# Reading a minibinder's interface with an ABM domain-containing protein

Our starting design is a 65-residue minibinder that lays a strand and a helix against a bacterial ABM domain-containing protein. Everything said here about structure and binding comes from computed predictions rather than measurements.

Target sequence: MKPHESSSSSSHPFRQPVFFLCKSGWPAQNPPQRERTEMELFIFARFHAQPGKENALRETLLEVHTPTRQEAGCLSDDVYHSVRDPQLFYIYSRWKDEAAFNTHVELPHTVRFVEQVEPLIDHLLEVTRAE

Starting design: PPRRRRRLRVYEYRITRRTFRILEEIYIKGGPEEVYRYLAKTFGRLLAKLFFRLVLRRIKRRLRR

Backbone model:
Amino acid sequence: MKPHESSSSSSHPFRQPVFFLCKSGWPAQNPPQRERTEMELFIFARFHAQPGKENALRETLLEVHTPTRQEAGCLSDDVYHSVRDPQLFYIYSRWKDEAAFNTHVELPHTVRFVEQVEPLIDHLLEVTRAE
Amino acid sequence: PPRRRRRLRVYEYRITRRTFRILEEIYIKGGPEEVYRYLAKTFGRLLAKLFFRLVLRRIKRRLRR
Repeated sequence: MKPHESSSSSSHPFRQPVFFLCKSGWPAQNPPQRERTEMELFIFARFHAQPGKENALRETLLEVHTPTRQEAGCLSDDVYHSVRDPQLFYIYSRWKDEAAFNTHVELPHTVRFVEQVEPLIDHLLEVTRAE
Repeated sequence: PPRRRRRLRVYEYRITRRTFRILEEIYIKGGPEEVYRYLAKTFGRLLAKLFFRLVLRRIKRRLRR
């Protein structure tokens, strides 16, 4: 496996982080709840395994699960397998804020997970964000 | 009671087969930076990097075979 290319994805031009602005502009008028709860982010990801790749997908999801739960910004991370469709798996996760999730996306275990999972799924990743 | 908007906001992001074909064409014509730009515009910055890595890997596998 080739290591590293420390590829810089510095592609994105300089911008203020959107989540930073969101935090500062928080929704005092819309949500009635405490701001801490509104800053939390739920990310639900659905994975559909290629036929015959269900066990490999399970192992890959479990492999990323442990280091993800150790991240300071991860409030919870759970892996599920559908009772009715053996090809369907889910990750349900909660994050302190958008910054925590952005950090997660850049960490080595997440980068490796994306590389490992891509050949195992027949649908590209489906993600639900809730807040 | 005062009128309230729905409190839970749920955003679903999915790359359909049609969207993937568009991304593949974008890659062929403009390279990976244009793919990222499309993903960021379509799905927002939060998920763009994650989708970009997945999409780019699949495009490269399909085009190199």

In the binder's strand, Arg9, Tyr11 and Tyr13 form backbone hydrogen bonds with target Glu131, Arg129 and Val127. Binder Leu46, in a loop, and Leu47, Leu50, Phe51 and Leu54, in the third helix, cover a hydrophobic surface that includes target Phe101, Val114, Leu125 and Val127. Basic side chains along that helix pair with target Glu106 and Glu118.

## The third helix and the strand beside it

Are methionine in place of Arg53 and leucine in place of Arg57 likely to make the binder stickier? Yes, it is predicted to be stickier. Position 53 gives up a salt bridge to target Glu106 and a hydrogen bond to the Val105 backbone, settling against Val114. Position 57 loses its hydrogen bond to target Glu115, still touches Glu115 and Glu118, and also reaches Val114. Covering that valine plausibly repays the lost polar bonds, though we cannot divide the credit. Both mutations enter the best design so far.

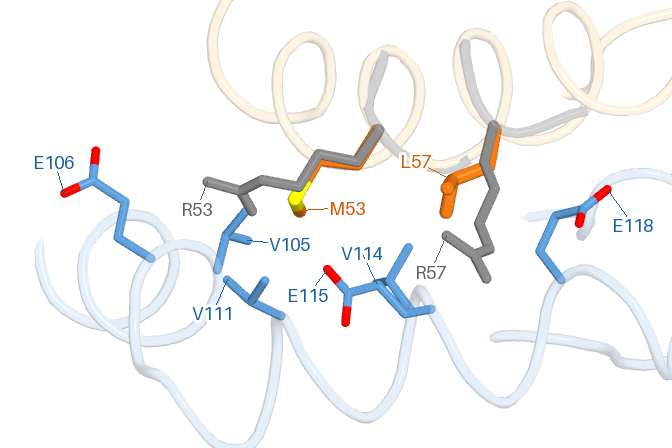
Met53 and Leu57 in orange replace the gray arginines, with target residues including Glu106, Val114 and Glu118 in blue. The close-ups each come from a single predicted structure, whose polar contacts are dashed; only those that persist from model to model count as bonds in the text.

Are valine in place of Leu46 and proline in place of Leu54 bad news for binding? Yes, predicted binding suffers badly. The pose shifts, with Val46 leaving target Leu41, Glu98 and Arg129 for Asn102 and Val105, and Pro54 losing target Leu125. Proline cannot donate a helical backbone hydrogen bond, which makes it a natural suspect, although the loop changes too.

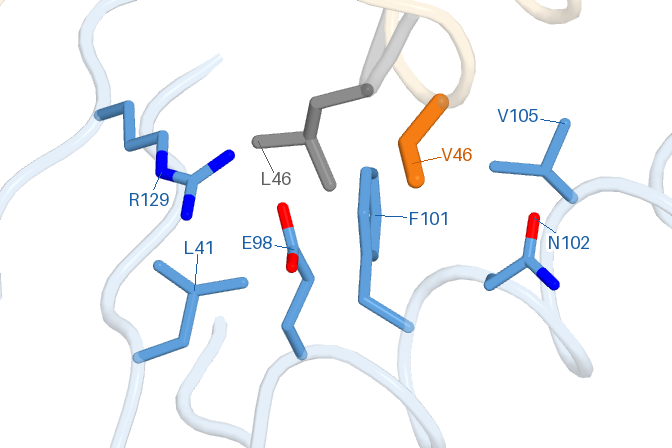
Valine replaces Leu46, shown with target Leu41, Phe101, Asn102 and Val105.

Would threonine in place of Glu12 and lysine in place of Arg61 make the binder better? Probably not; the prediction looks unchanged. Where the strand's Glu12 only grazes the target, Thr12 rests on target Glu126 and hydrogen-bonds to Thr128. Lys61 preserves the salt bridge to target Glu118. An extra hydrogen bond need not bring a net gain, and neither mutation is kept.

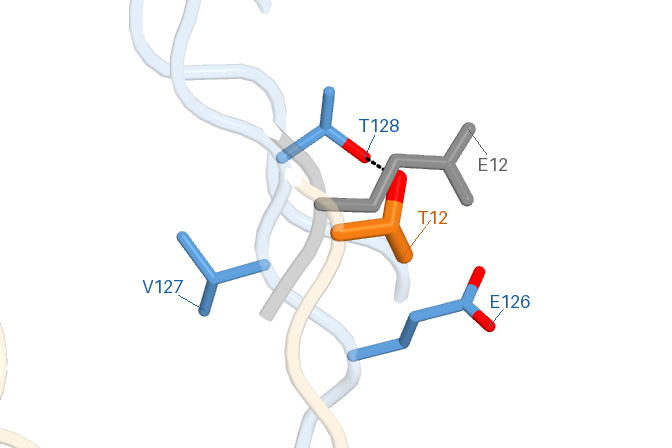
Threonine replaces Glu12 beside target Glu126, Val127 and Thr128.

Does the candidate with alanine in place of Leu47 and methionine in place of Leu54 show enhanced affinity over the best design so far? No, its computed affinity is diminished. Met54 keeps leucine's partners and adds target Ile121 and Leu124, but Ala47 loses target Phe101 and Val127. Alanine may be too small for this surface, though a cost from flexible methionine is also possible.

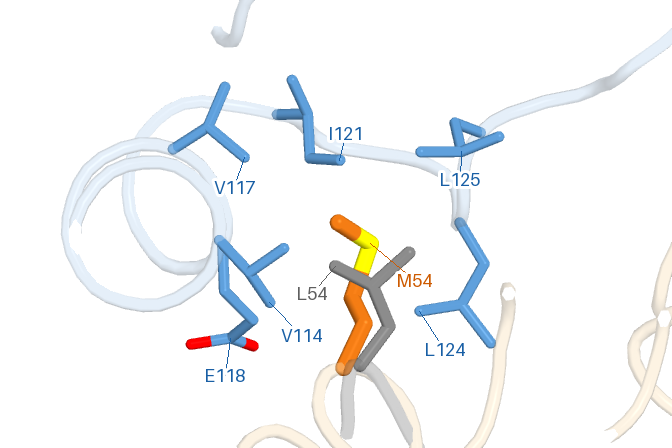
Methionine replaces Leu54 near target Val114, Ile121 and Leu125, with the old binder laid onto the new pose.

With glutamine in place of Tyr11 and phenylalanine in place of Leu54, does the binder gain or lose affinity? It is predicted to gain. Gln11 preserves the backbone bond to target Arg129. Phe54 retains target Val114, Glu118 and Leu125 while adding Val117 and Ile121, and binder Arg58 gains a hydrogen bond to the target's Asp122 backbone. The ring plausibly fills this hydrophobic pocket more fully, though Gln11 may contribute. Both mutations are carried forward.

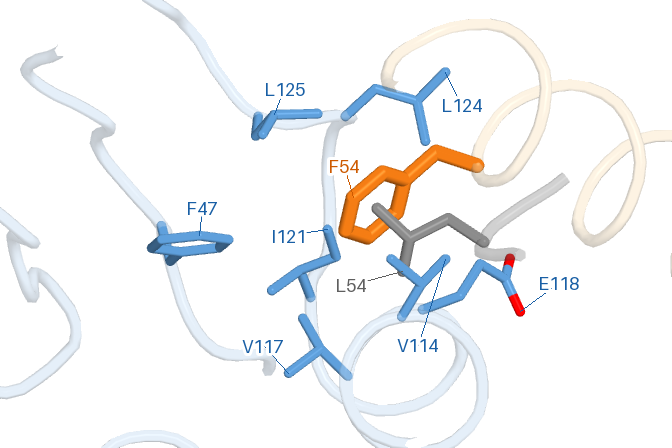
Phenylalanine replaces Leu54 among target Val114, Val117, Ile121 and Leu125.

## The hydrophobic surface and its surroundings

Briefly, what do arginines in place of Glu33 and Lys49 do to binding? They have no appreciable predicted effect. Position 33, in the second helix, makes no lasting contact either way. Arg49 copies lysine's packing against target Val105 and salt bridge to Glu106, so either positive side chain seems to serve. Neither mutation is adopted.

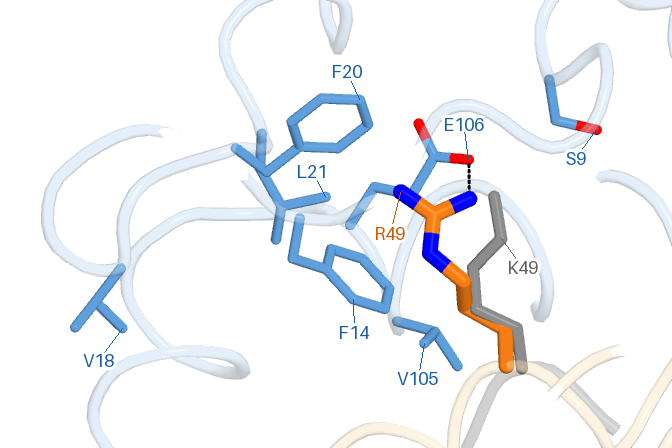
Arginine replaces Lys49, with target Val105 and Glu106 among the residues drawn.

Are glycine in place of Leu47 and glutamate in place of Arg61 likely to make the binder stickier? No, we expect it to be less sticky. Gly47 has no side chain to reach target Phe101 and Val127, and binder Phe51 also loses Val127. Glu61 forfeits the salt bridge to target Glu118. Lost packing, a floppier helix and the reversed charge could each contribute.

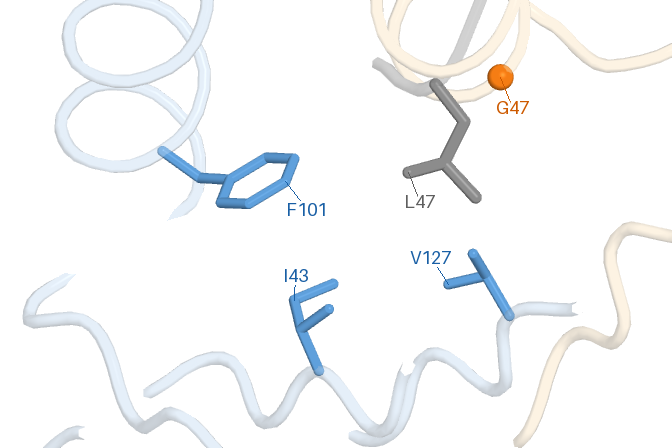
Glycine replaces Leu47, shown with target Ile43, Phe101 and Val127.

Is it bad news to put aspartate in place of Arg5 and threonine in place of Glu12? No, the modelled news is neutral. Loop position 5 loses only a glancing touch on target Met39. Thr12 again meets target Glu126 and hydrogen-bonds to Thr128, perhaps merely replacing a bond to water. The best design so far stands.

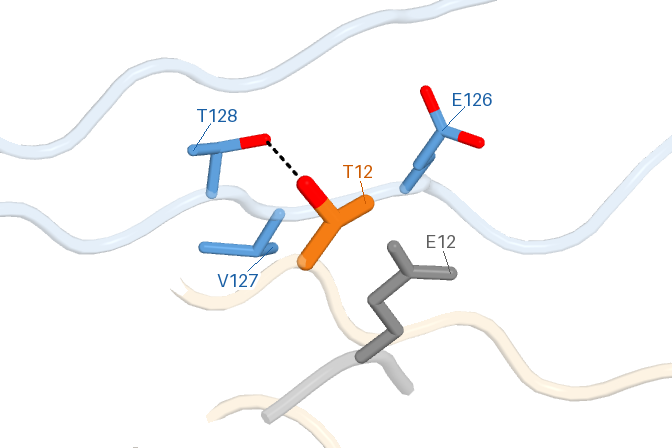
Threonine replaces Glu12 alongside target Glu126 through Thr128.

Would alanine in place of Tyr36 and glutamine in place of Phe54 make the binder better? Probably not; it is predicted to be far worse. Ala36, in the second helix, picks up target Trp26 as the pose moves. Gln54 hydrogen-bonds to the target's Leu125 backbone but abandons Val114, Val117, Glu118 and Ile121, while binder Leu47 loses target Phe101. A polar amide seems a poor substitute for the ring, although losing Tyr36 could also disturb the binder's fold.

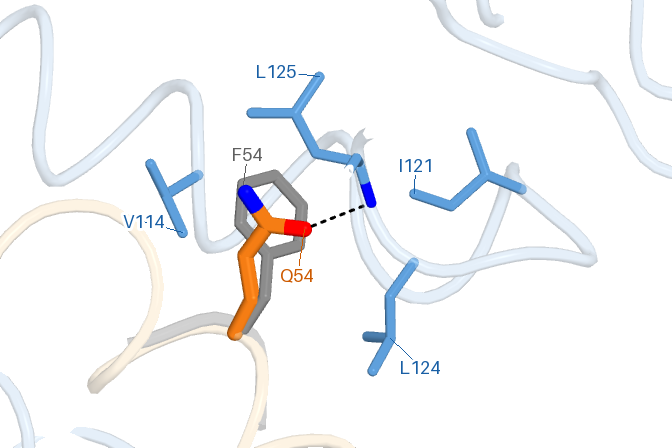
Glutamine replaces Phe54 near target Val114, Ile121 and Leu125, with the old binder superposed on the new pose.

## The loops and the start of the third helix

Do aspartate in place of Arg5 and proline in place of Arg45 enhance affinity? No, computed affinity is comparable. Neither loop arginine holds the target firmly, and although the pose shifts, Pro45 only brushes target Asn102. There seems little to lose here, and neither mutation is kept.

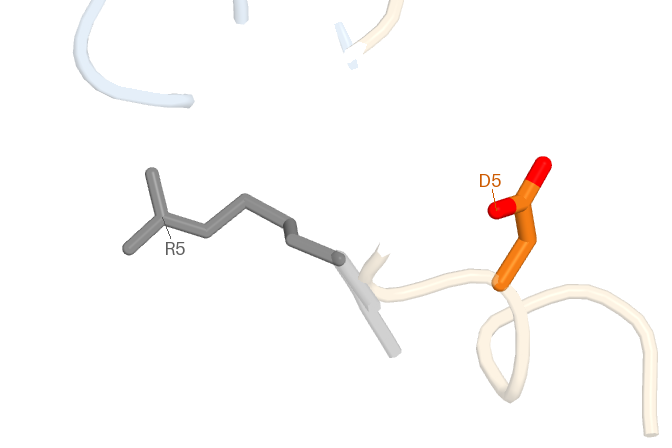
Aspartate replaces Arg5, with the old binder laid onto the new pose and no target residue near enough to draw.

Does the binder gain or lose affinity with aspartate in place of Arg5 and serine in place of Thr16? Neither; predicted affinity is about the same. Both new loop residues lack steady target contacts, and an added touch between binder Arg61 and target Pro119 brings no evident benefit. We leave this pair behind too.

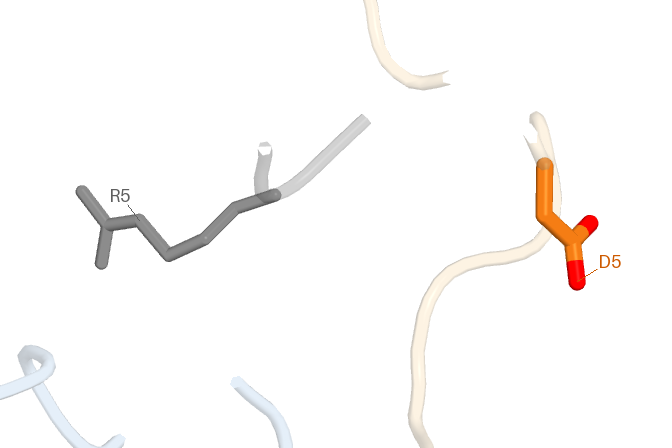
Aspartate stands in for Arg5 in an overlay of the old binder on the new pose, with the target too distant to show.

What, in short, do isoleucine in place of Arg45 and valine in place of Leu47 do to binding? The prediction shows essentially no effect. Ile45 grazes target Gln29, while Val47 loses target Phe101 and only skims Val127. The contacts do not explain why this candidate holds up when those with Ala47 or Gly47 do not; valine's remaining bulk or the accompanying mutations may matter. Arg45 and Leu47 stay.

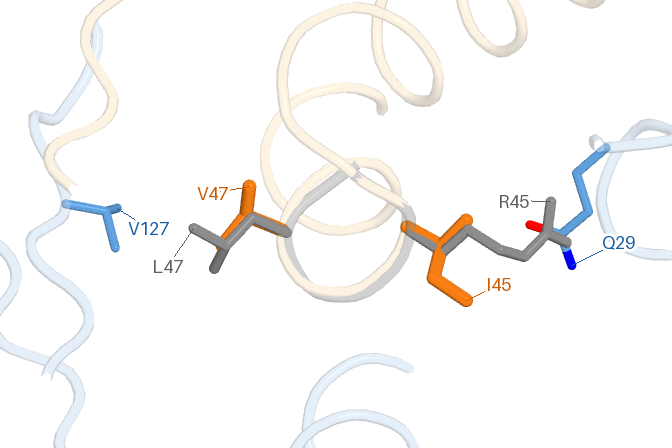
Ile45 and Val47 replace arginine and leucine near target Gln29 and Val127, with the old binder overlaid on the new pose.

## Along the third helix

Are asparagine in place of Leu47 and lysine in place of Leu50 likely to make the binder stickier? No, it is predicted to be far less sticky. The leucines cover target Phe101, Val127 and Val105, where burying polar or charged groups would presumably be costly. No reliable bound arrangement emerges, so we cannot assign new contacts.

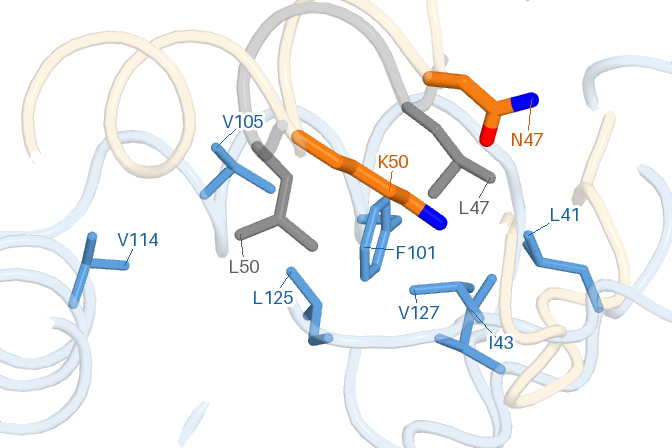
Asn47 and Lys50 replace the leucines near target Phe101, Val105 and Val127, with the candidate laid onto the earlier pose.

Are tryptophan in place of Phe54 and isoleucine in place of Arg58 bad news? Yes, modelled binding suffers greatly. Trp54 touches the same residues as phenylalanine. Ile58 still rests on target Glu118 but loses the salt bridge, the packing against Leu124, and hydrogen bonds to the backbones of Glu118, Ile121 and Asp122. That lost network is a likely cause, though tryptophan might also be too bulky.

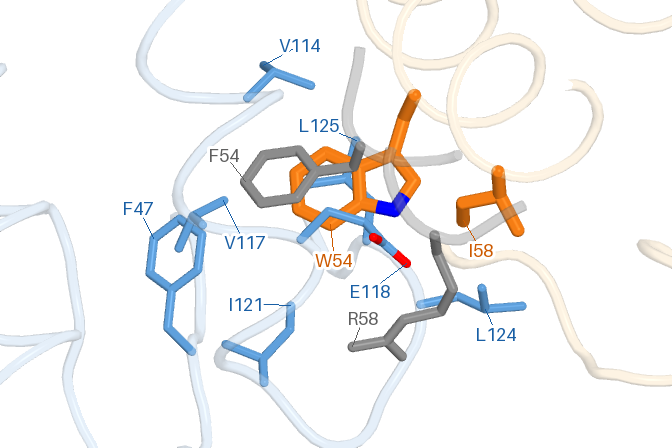
Trp54 and Ile58 replace phenylalanine and arginine beside target Val114, Glu118, Ile121 and Leu124.

Does the candidate with glutamates in place of Leu8 and Phe54 show enhanced affinity? No, predicted affinity is sharply diminished, and its placement on the target is uncertain. Loop residue Leu8 normally lies against target Glu131, and Phe54 fills the pocket beside target Glu118. Each glutamate could meet a like charge, and Glu54 would presumably also pay to shed its water.

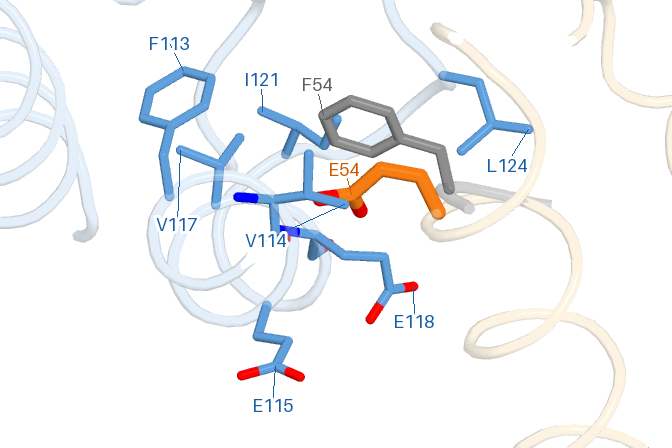
Glutamate replaces Phe54 near target Val114, Glu118 and Ile121, with the candidate placed on the earlier pose.

## Around the loops and the middle of the third helix

With aspartate in place of Arg7 and proline in place of Arg45, is affinity gained or lost? Neither; computed affinity is about unchanged. The two loop arginines have no stable target partners, Pro45 finds none, and Asp7 only brushes target Glu131. These positions appear permissive, and the best design so far stays.

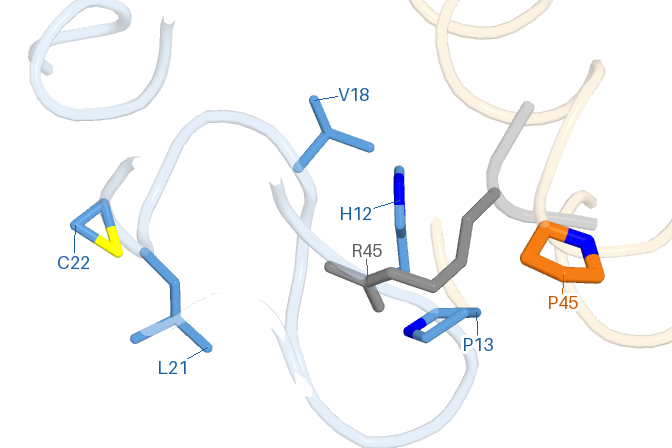
Proline replaces Arg45, shown with target His12, Pro13, Val18, Leu21 and Cys22.

Would threonine in place of Leu46 and tryptophan in place of Phe52 make the binder better? Probably not; modelled binding looks unchanged. Thr46 loses target Arg129 but stays against Phe101 and Glu98, hydrogen-bonding to the latter. Trp52 reaches target Trp26, where phenylalanine has no steady partner. Gains and losses may cancel, and neither mutation is retained.

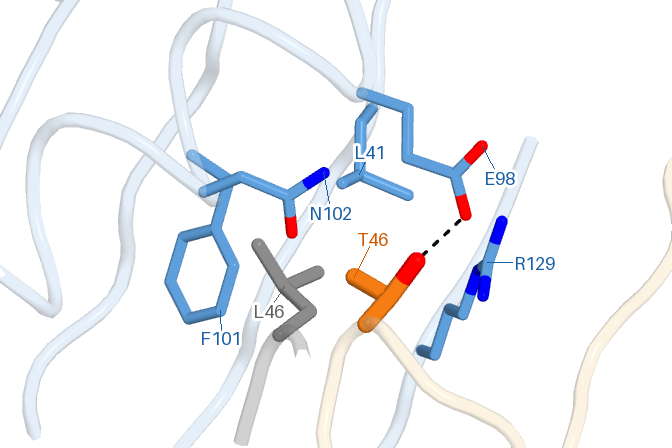
Threonine replaces Leu46 near target Glu98, Phe101 and Arg129.

Briefly, how do aspartate in place of Phe51 and isoleucine in place of Phe52 affect binding? They severely impair it in the prediction, leaving no trustworthy pose. Phe51 covers target Leu125 and Val127, whereas Phe52 makes no lasting contact. We therefore suspect the charge on that hydrophobic face, without being able to clear Ile52.

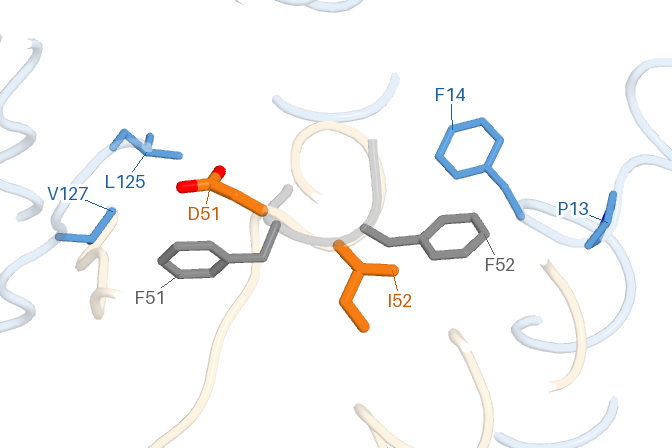
Asp51 and Ile52 replace the phenylalanines near target Pro13, Phe14, Leu125 and Val127, with the candidate overlaid on the earlier pose.

Are tyrosine in place of Leu8 and methionine in place of Pro32 likely to make the binder stickier? No, predicted stickiness is much the same. Tyr8 keeps target Glu131 and adds target Phe42, while Met32 gives the second helix a contact with target Leu21. These peripheral additions appear to count for little and are not kept.

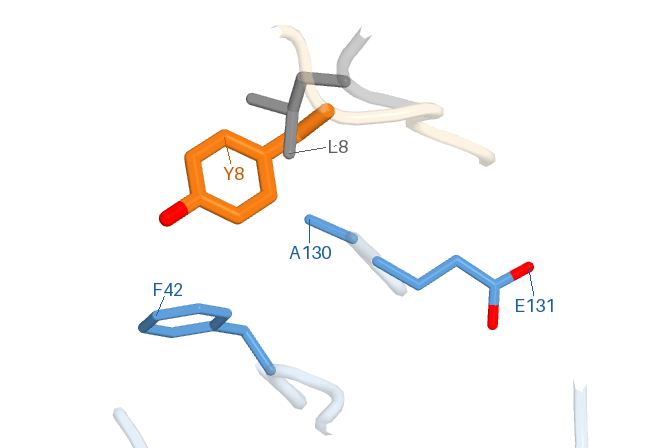
Tyrosine replaces Leu8 beside target Phe42, Ala130 and Glu131, with the old binder laid onto the new pose.

## The whole interface

The best design overall carries Gln11, Met53, Phe54 and Leu57. It is predicted to bind far better than the starting design, with a confidently modelled interface.

Final design: PPRRRRRLRVQEYRITRRTFRILEEIYIKGGPEEVYRYLAKTFGRLLAKLFFMFVLLRIKRRLRR

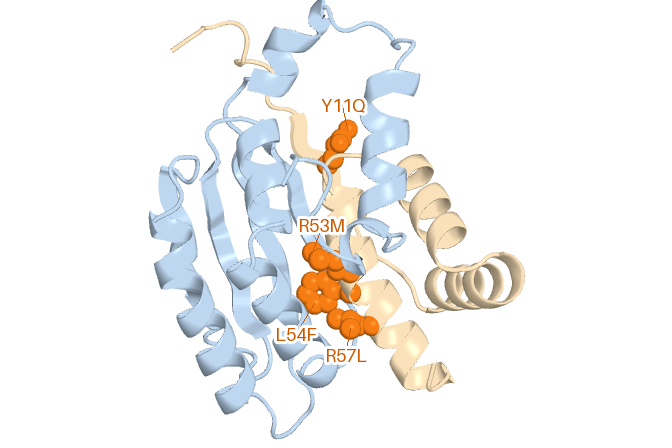
The final complex shows the target in pale blue and the binder in pale orange, with side chains changed from the start as orange spheres.

So what does this target want? The predictions favor a binder strand paired through the backbone at positions 9, 11 and 13, beside a helix with a hydrophobic face. They favor phenylalanine at 54 for the pocket of target Val114, Val117, Ile121 and Leu125, with nonpolar Met53 and Leu57 nearby. Binder positions 47, 50 and 51 are best kept hydrophobic, with valine apparently tolerated at 47. At the rim, the favored design pairs positive charges at 49 with target Glu106 and at 58 and 61 with target Glu118, with Arg58 also holding the target's backbone.

The predictions argue against polar or charged residues on the hydrophobic face, proline at 54, very small residues at 47, and combining tryptophan at 54 with isoleucine at 58. Because the mutations come in pairs, each single-position lesson is an inference. Changes at outlying loop positions such as 5, 7, 16 and 45 do little, so the predicted priority is to fill the hydrophobic surface while preserving the polar bonds around target Glu118.